The target is the flagella basal body P-ring formation protein FlgA from Sphingomonadales, or possibly one domain of it.

Target sequence: MTIIRRALALALLGGAAPLAAQGFENLDRLEGDLIAQLGAGIGEPGGPAAGIDRRLKLAACPARPEFDAPHLNAVAIRCPANGWRIRVPLTRGDAVGAAQAVAAPVVLRGDAVSVVAAGRGFTVSQAGVAQENGAPGERIRVRIDQRKPPIYAEVVAQGEVRISGLN

Starting binder sequence: MKLKIKSVKKIGEDTYTLIGQLIVKDEESNTEIRFFFKVEIDLAEGWAYFYTYEKDENGKWRLSNIKEKSFEELEEIVEEFKKKINQ

Computed backbone of the complex, before any changes:
């Protein structure tokens, strides 16, 4: 019921709003990316409090806009190349607003995880143990070898973290 | 991130086995992480089998997955392989 209600809310958000794209940032895509990043739809706890104001005229970002970690119940979206920045208030979801993770952690301290690195066209992995709780997108410490320091890896999903190949 | 081909062995007329590592340095912990893989290449058929291994709790490598890959999918590895056999 809860997941279905959230999915229905997202479907309602997909209404026939016009898309403004030429020379300006695509606000429909930006909003969709924000919802995906936060893991909650407009008006849902931890999601955007309202849709991005379609009257905004932001110069199209030549790279993907950066989403800052939630801070003071809002997320800043920035384009460093163009210098624009907007703040999107979040629906009061309380403890859901930490970092990019508005959902509960999918990796818990002590969990066995697959530590994944990607080359071009292939992936390789090995076992590790999470040293911290983490939601998708968070960087956490993971121990691969008991005699070495933990490494930092990004949480991808339950049981999976990724290292280094992201840049 | 660094790709190293450790060895190449001919196992048939147009088939080879190569052993390699993907080496990732985590700058924050100053730790190198090494991932072990094997590829069986068939030059005549143009296919490769990509073997991944995981280190168990005793430090021994054991096979975790085998995937059939095209040379286009493994372009970086195939390029390094061709350099190695042409030296």
């Amino acid at each position: 019921m809860t997941i279905i209600r959230r999915a229905l809310a997202l479907a309602l958000l997909g209404g026939a709003a016009p898309l403004a794209a030429q020379g300006f940032e695509n606000l429909d895509r930006l909003e969709g990316d924000l919802i995906a990043q936060l893991g909650a739809g407009i008006g849902e706890p931890g999601g955007p409090a309202a849709g991005i104001d379609r009257r905004l005229k932001l110069a199209a970002c030549p790279a993907r806009p950066e989403f800052d970690a939630p801070h003071l119940n809002a997320v800043a979206i920035r384009c460093p190349a163009n210098g624009w920045r907007i703040r999107v208030p979040l629906t009061r979801g309380d403890a859901v607003g930490a970092a990019q993770a508005v959902a509960a952690p999918v990796v818990l301290r002590g969990d066995a995880v697959s530590v994944v690195a990607a080359g071009r066209g292939f992936t390789v992995s090995q076992a590790g143990v999470a040293q911290e709780n983490g939601a998708p997108g968070e960087r956490i410490r993971v121990r691969i070898d008991q005699r070495k320091p933990p490494i930092y890896a990004e949480v991808v999903a339950q049981g999976e973290v990724r290292i280094s190949g992201l840049n | 991130m660094k790709l190293k081909i450790k060895s190449v062995k001919k196992i048939g007329e147009d088939t080879y086995t190569l052993i390699g590592q993907l080496i990732v340095k985590d700058e924050e912990s100053n730790t190198e992480i090494r991932f072990f893989f094997k590829v069986e290449i068939d030059l005549a058929e143009g296919w490769a089998y990509f073997y991944t291994y995981e280190k168990d709790e005793n430090g021994k490598w054991r096979l975790s997955n085998i995937k059939e890959k095209s040379f286009e999918e493994l372009e970086e590895i195939v390029e390094e392989f061709k350099k190695k056999i042409n030296q």

With no laboratory measurement behind them, all structures and outcomes here are computed predictions.

## Variant 1: L22M

Provided L22M is present, the binder's predicted hold on the target stays about the same. L22, on the binder's second strand, rests against the target's F122 and V124. Methionine keeps both contacts and reaches A117 and A118, suggesting that either hydrophobic side chain suits this patch. The starting design remains the baseline.

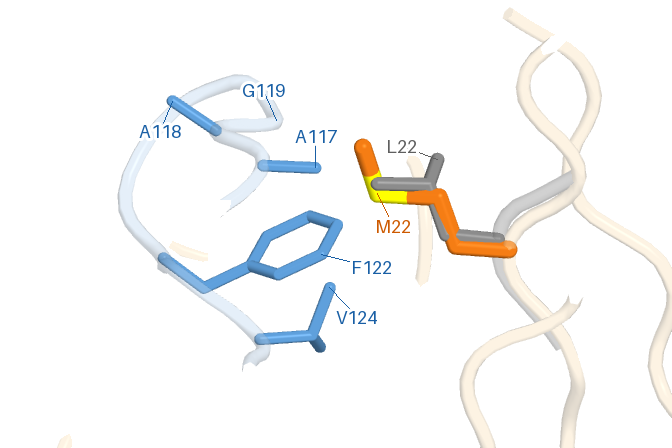
L22M near the target's A117, A118, F122 and V124, with the old side chain gray, the new one orange and target residues blue. Dashes in these pictures mark polar contacts in a single prediction; some don't hold up in repeat predictions, and the text doesn't count them.

## Variant 2: V24E and Y53W

Together, V24E and Y53W strongly disfavor predicted binding. In the baseline, V24 on the second strand lies against the target's I163, while Y53 on the fourth only grazes S125. The variant cannot be placed reliably on the target and is dropped. A charge beside isoleucine is a plausible cause, though tryptophan's bulk may also matter.

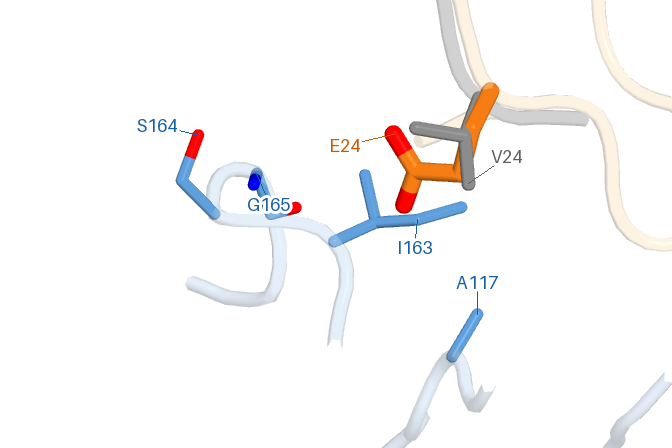
V24E beside the target's A117, I163 and S164.

## Variant 3: E28Y and L74A

Once E28Y and L74A are introduced, the predicted interaction weakens. The binder's loop residue E28 forms a salt bridge with the target's R139 and touches Y152, and L74 on the helix covers the target's F122. Tyrosine lacks the charge and alanine the reach, so either could be responsible. No dependable bound arrangement emerges, and neither edit is kept.

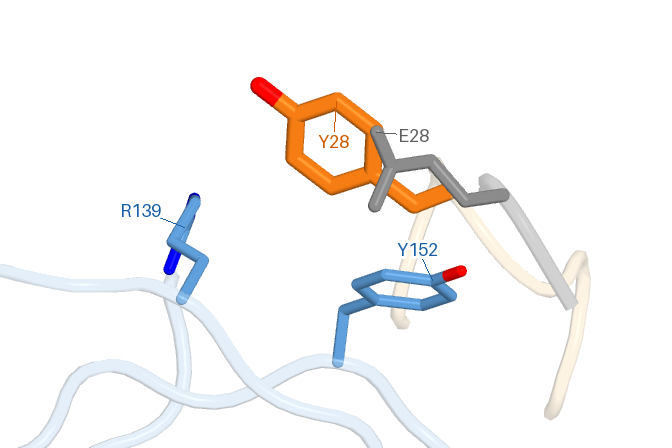
E28Y beside the target's R139 and Y152.

## Variant 4: S29D and I33N

With S29D and I33N present, the modelled hold loosens sharply. Loop residue S29 only skims the target, whereas I33 on the third strand sits among the target's I144, I151 and I163. Polar asparagine probably suits these isoleucines poorly, but the variant's placement is uncertain and S29D may contribute. Both edits are discarded.

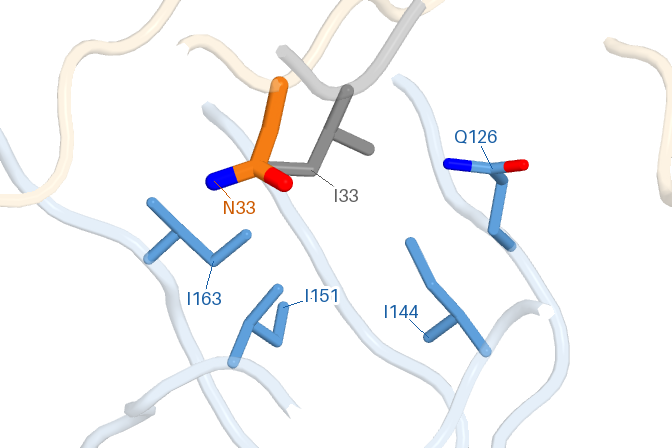
I33N among the target's I144, I151 and I163.

## Variant 5: F50H

F50H, within the binder's fourth strand, strongly disfavors predicted binding. F50 lies against the target's F122 and V124, and with histidine the complex has no trustworthy arrangement. Histidine keeps a ring but adds polar nitrogens, so the likely requirement here is nonpolar surface. The baseline retains F50.

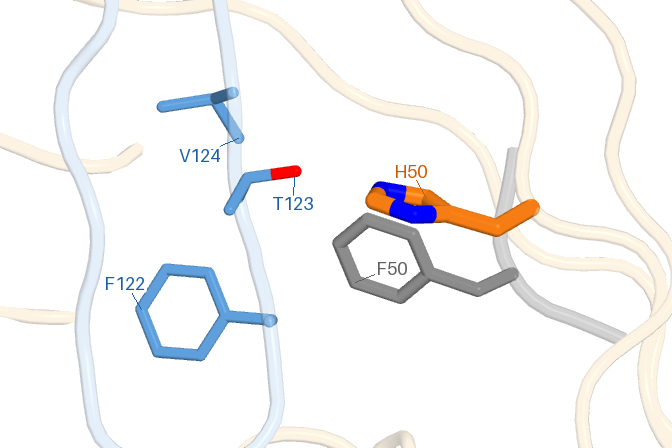
F50H beside the target's F122, T123 and V124.

## Variant 6: Y53E

Once Y53E is introduced, the predicted interaction strengthens. Where tyrosine grazed the target's S125, E53 hydrogen-bonds to it through its backbone and lies against Q126. The binder's T52 gains contact with V124 and a hydrogen bond to the S125 backbone, and its W61 reaches S114, although I33 loses I144. The smaller side chain may let the fourth strand settle closer. This variant becomes the baseline.

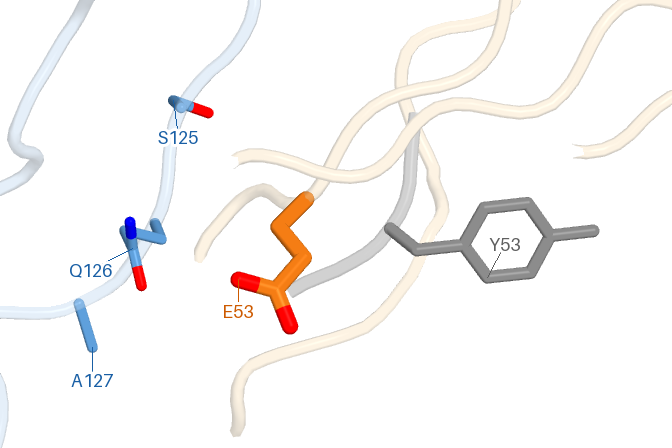
Y53E beside the target's S125, Q126 and A127.

## Variant 7: R34P and E53F

Provided R34P and E53F are present, the hold is expected to loosen. Position 34 on the third strand keeps its backbone hydrogen bond to the target's Q126. F53, however, only brushes S125, and the hydrogen bonds from binder positions 52 and 53 disappear. A large ring may again obstruct close approach, though proline could also strain its strand. The baseline stands.

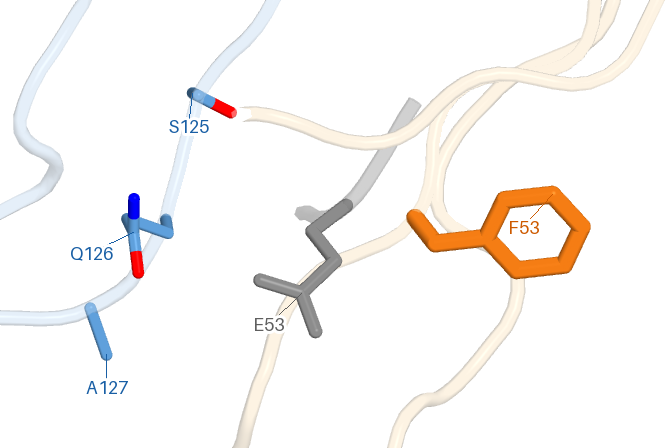
E53F beside the target's S125, Q126 and A127.

## Variant 8: M1R and E75H

M1R and E75H have a roughly neutral influence on predicted binding. At the binder's N-terminus, both methionine and arginine make only glancing contact around the target's A118 and L166, and helix position 75 has no consistent partner. The binder's T52 gains a hydrogen bond to the T123 backbone while E53 loses its bond to S125. Neither edit is adopted.

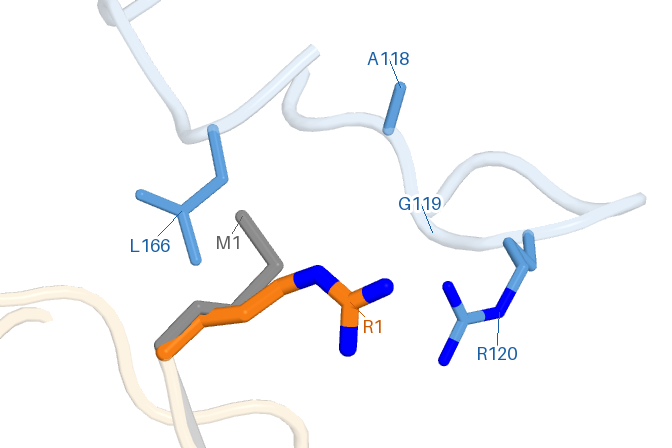
M1R near the target's A118, G119, R120 and L166.

## Variant 9: E53H and I77V

Once E53H and I77V are introduced, the computed interaction persists essentially unaltered. H53 keeps the backbone hydrogen bond to the target's S125 but loses Q126, and the shorter V77 on the helix still reaches F122. A negative charge at position 53 thus appears dispensable. The baseline keeps E53 and I77.

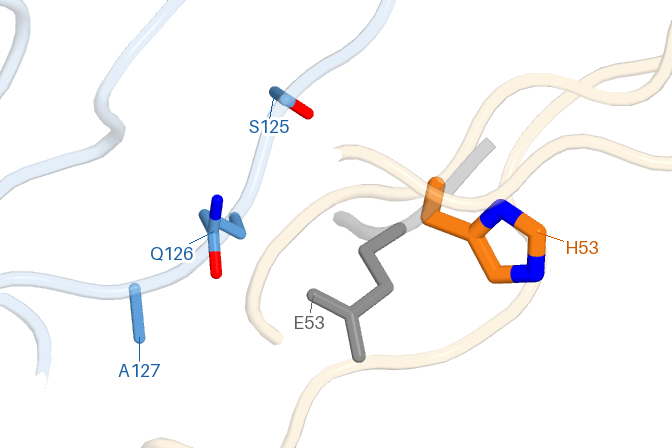
E53H beside the target's S125, Q126 and A127.

## Variant 10: F35L and E53D

With F35L and E53D present, the predicted hold loosens. F35 on the third strand spans the target's V115, A117, V124, S125, Q126 and I163, whereas leucine retains only A117, V124 and Q126. The shorter D53 loses its hydrogen bond to S125, and the binder's R34 loses its bond to Q126. Either edit could account for the decline, and both are dropped.

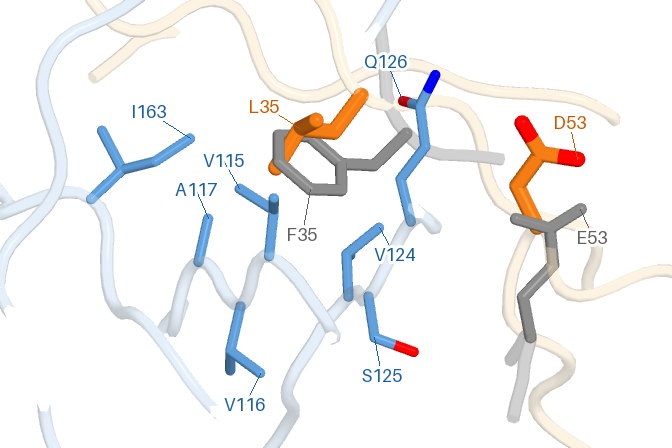
F35L and E53D near the target's V115, A117, V124, S125, Q126 and I163.

## Variant 11: D26T and F50M

D26T and F50M, both at the interface, leave predicted binding about level. Position 26 on the second strand loses the target's I151, and M50 keeps F122 but loses T123 and V124. New backbone hydrogen bonds from the binder's M1 and K25 to the target's L166 may compensate. Methionine's tolerance, set against histidine's result, fits a need for hydrophobicity at position 50. The baseline is unchanged.

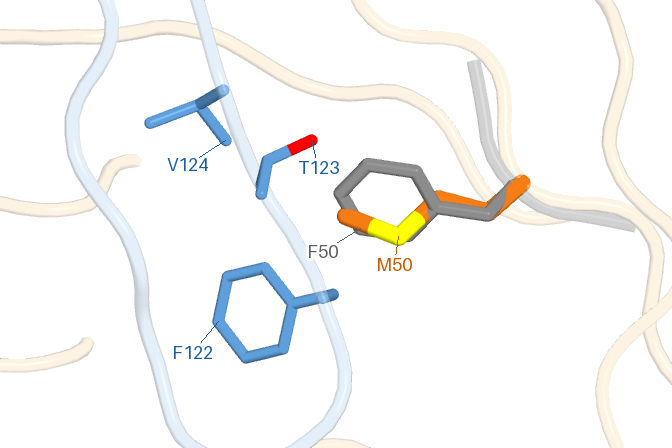
F50M beside the target's F122, T123 and V124.

## Variant 12: T52S and F71L

Once T52S and F71L are introduced, the modelled interaction strengthens. Serine gives up threonine's hydrogen bond to the target's S125 backbone and only brushes T123 and V124. Loop position 71 has no lasting target contact in either form. The binder's I33 regains I144, but the contacts do not readily explain the improvement. Both edits enter the baseline.

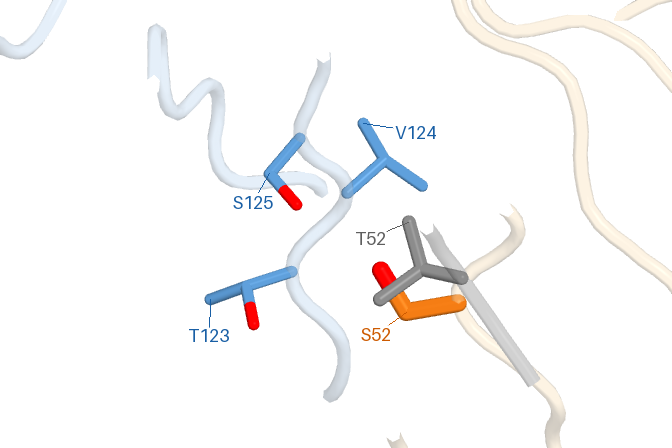
T52S beside the target's T123, V124 and S125.

## Variant 13: S29W and S52D

Provided S29W and S52D are present, the predicted hold loosens. W29 now rests on the target's Y152 and D52 on V124, both closer contacts than the serines made. However, the binder's T31 loses K148 and I151, and I33 loses I144. The tryptophan may displace its loop, or a carboxylate may sit poorly against valine. Neither edit is kept.

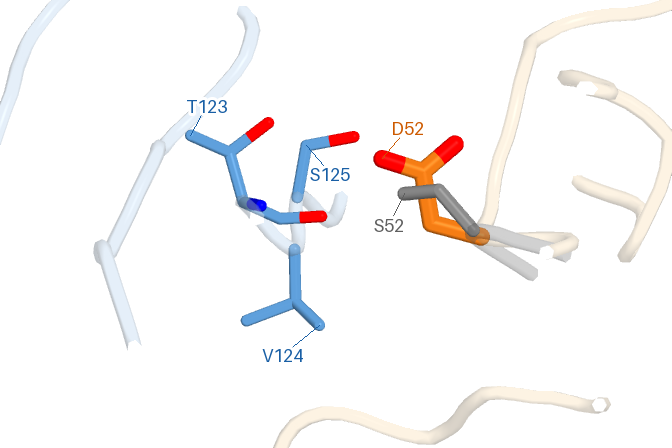
S52D beside the target's T123, V124 and S125.

## Variant 14: L22E and R34G

L22E and R34G within the binding region strongly disfavor predicted binding. The contacts do not show why, since E22 still meets the target's F122 and V124 and G34 keeps the backbone hydrogen bond to Q126. Burying a charge where leucine and methionine both fit is probably costly, and glycine may destabilize the strand. The baseline stands.

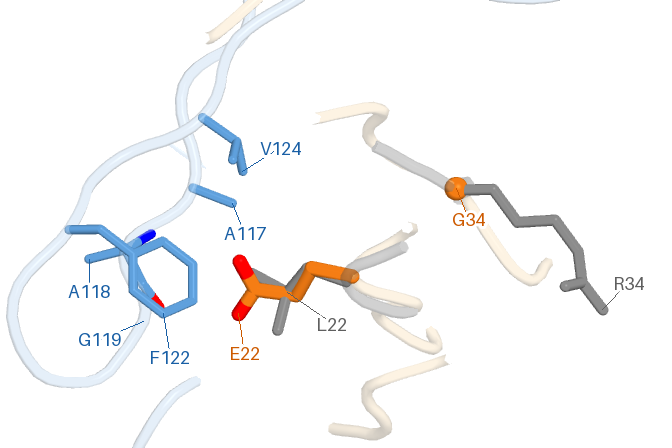
L22E and R34G, with the target's A117, A118, F122 and V124.

## Variant 15: F36Y

Once F36Y is introduced, the predicted interaction remains much as before. Both rings at this third-strand position make only marginal contact with the target's V124, so the added hydroxyl presumably has little to engage. The baseline keeps F36.

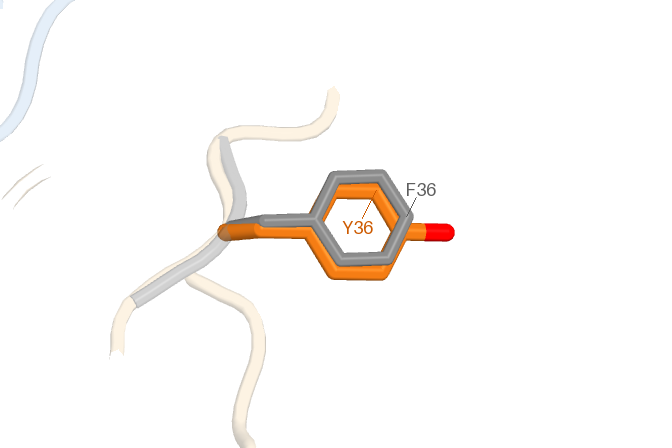
F36Y, with no target residue close enough to be drawn.

## Variant 16: M1Y

With M1Y present, the hold is expected to loosen greatly. In the current baseline, M1 lies against the target's A118 and G165. Tyrosine meets L166 instead, and the binder shifts, so that L22 and F50 lose V124 and L74 loses F122. A rigid ring seems to fit poorly where flexible methionine and arginine are tolerated. The edit is discarded.

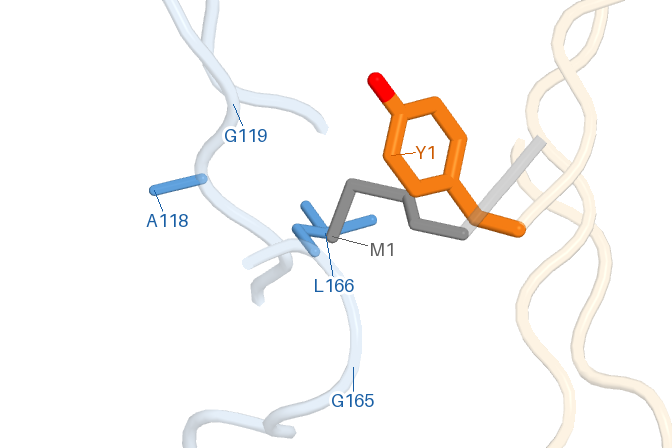
M1Y near the target's A118, G165 and L166.

## Variant 17: L3F and I33V

L3F and I33V together disfavor predicted binding. V33 still touches all three target isoleucines, I144, I151 and I163. On the first strand, F3 loses leucine's faint contact with F122, and the binder's F37 also loses V124. The larger ring may disturb the binder's own packing, but this pair cannot separate the two edits. The baseline is retained.

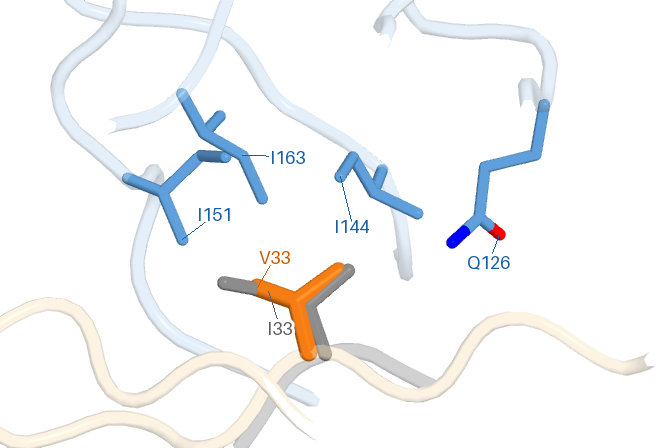
I33V among the target's Q126, I144, I151 and I163.

## Variant 18: I33V and Y49L

Once I33V and Y49L are introduced, the predicted interaction strengthens. V33 again keeps the three target isoleucines, while position 49 on the fourth strand has no persistent target contact before or after, so the contacts leave the gain unexplained. Valine is evidently acceptable, which points to L3F as the likelier liability in the previous variant. Both edits join the baseline.

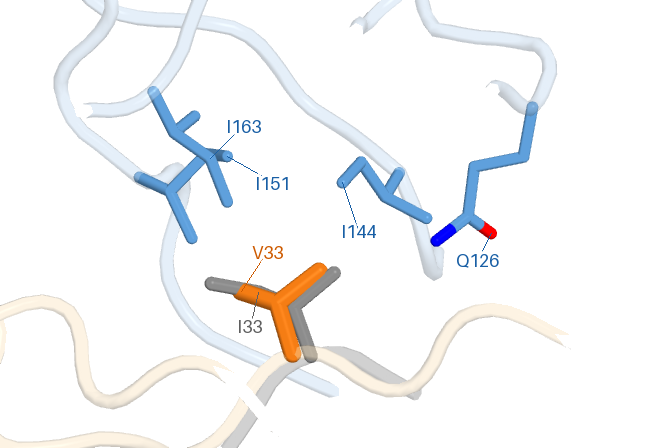
I33V beside the target's I144, I151 and I163.

## The final design and the target's preferences

The best design overall carries I33V, Y49L, T52S, Y53E and F71L. It is predicted to bind far better than the starting design, with a confidently modelled interface.

Final binder sequence: MKLKIKSVKKIGEDTYTLIGQLIVKDEESNTEVRFFFKVEIDLAEGWALFYSEEKDENGKWRLSNIKEKSLEELEEIVEEFKKKINQ

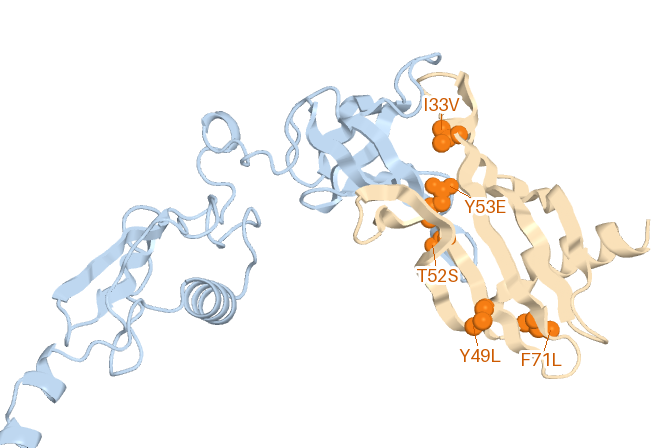
The whole final complex, with the target pale blue, the binder pale orange and side chains that differ from the start as orange spheres.

The predictions favor nonpolar cover for two target patches. F122 and V124 are met by the binder's L22, F37, F50, L74 and I77, with methionine tolerated at 22 and, alongside other edits, methionine at 50 and valine at 77. The isoleucines I144, I151 and I163 are met by branched hydrophobic residues at binder positions 24 and 33. F35 spans both patches and appears to benefit from its broad ring.

Polar contacts border this core. The binder's E28 and E76 form salt bridges with the target's R139 and R120, and its D26 and K69 hydrogen-bond to the backbone of Y152 and G121, though these are not tested singly. Backbone hydrogen bonds link binder positions 34 and 53 to Q126 and S125, where W61 also lies. Glutamate is favored over tyrosine at 53, and histidine appears comparable.

The predictions most clearly disfavor histidine at binder position 50 and tyrosine at position 1. Paired edits also argue, less conclusively, against polar or charged residues at 22, 24 and 33, large rings at 3 and 53, and smaller side chains at 35 and 74.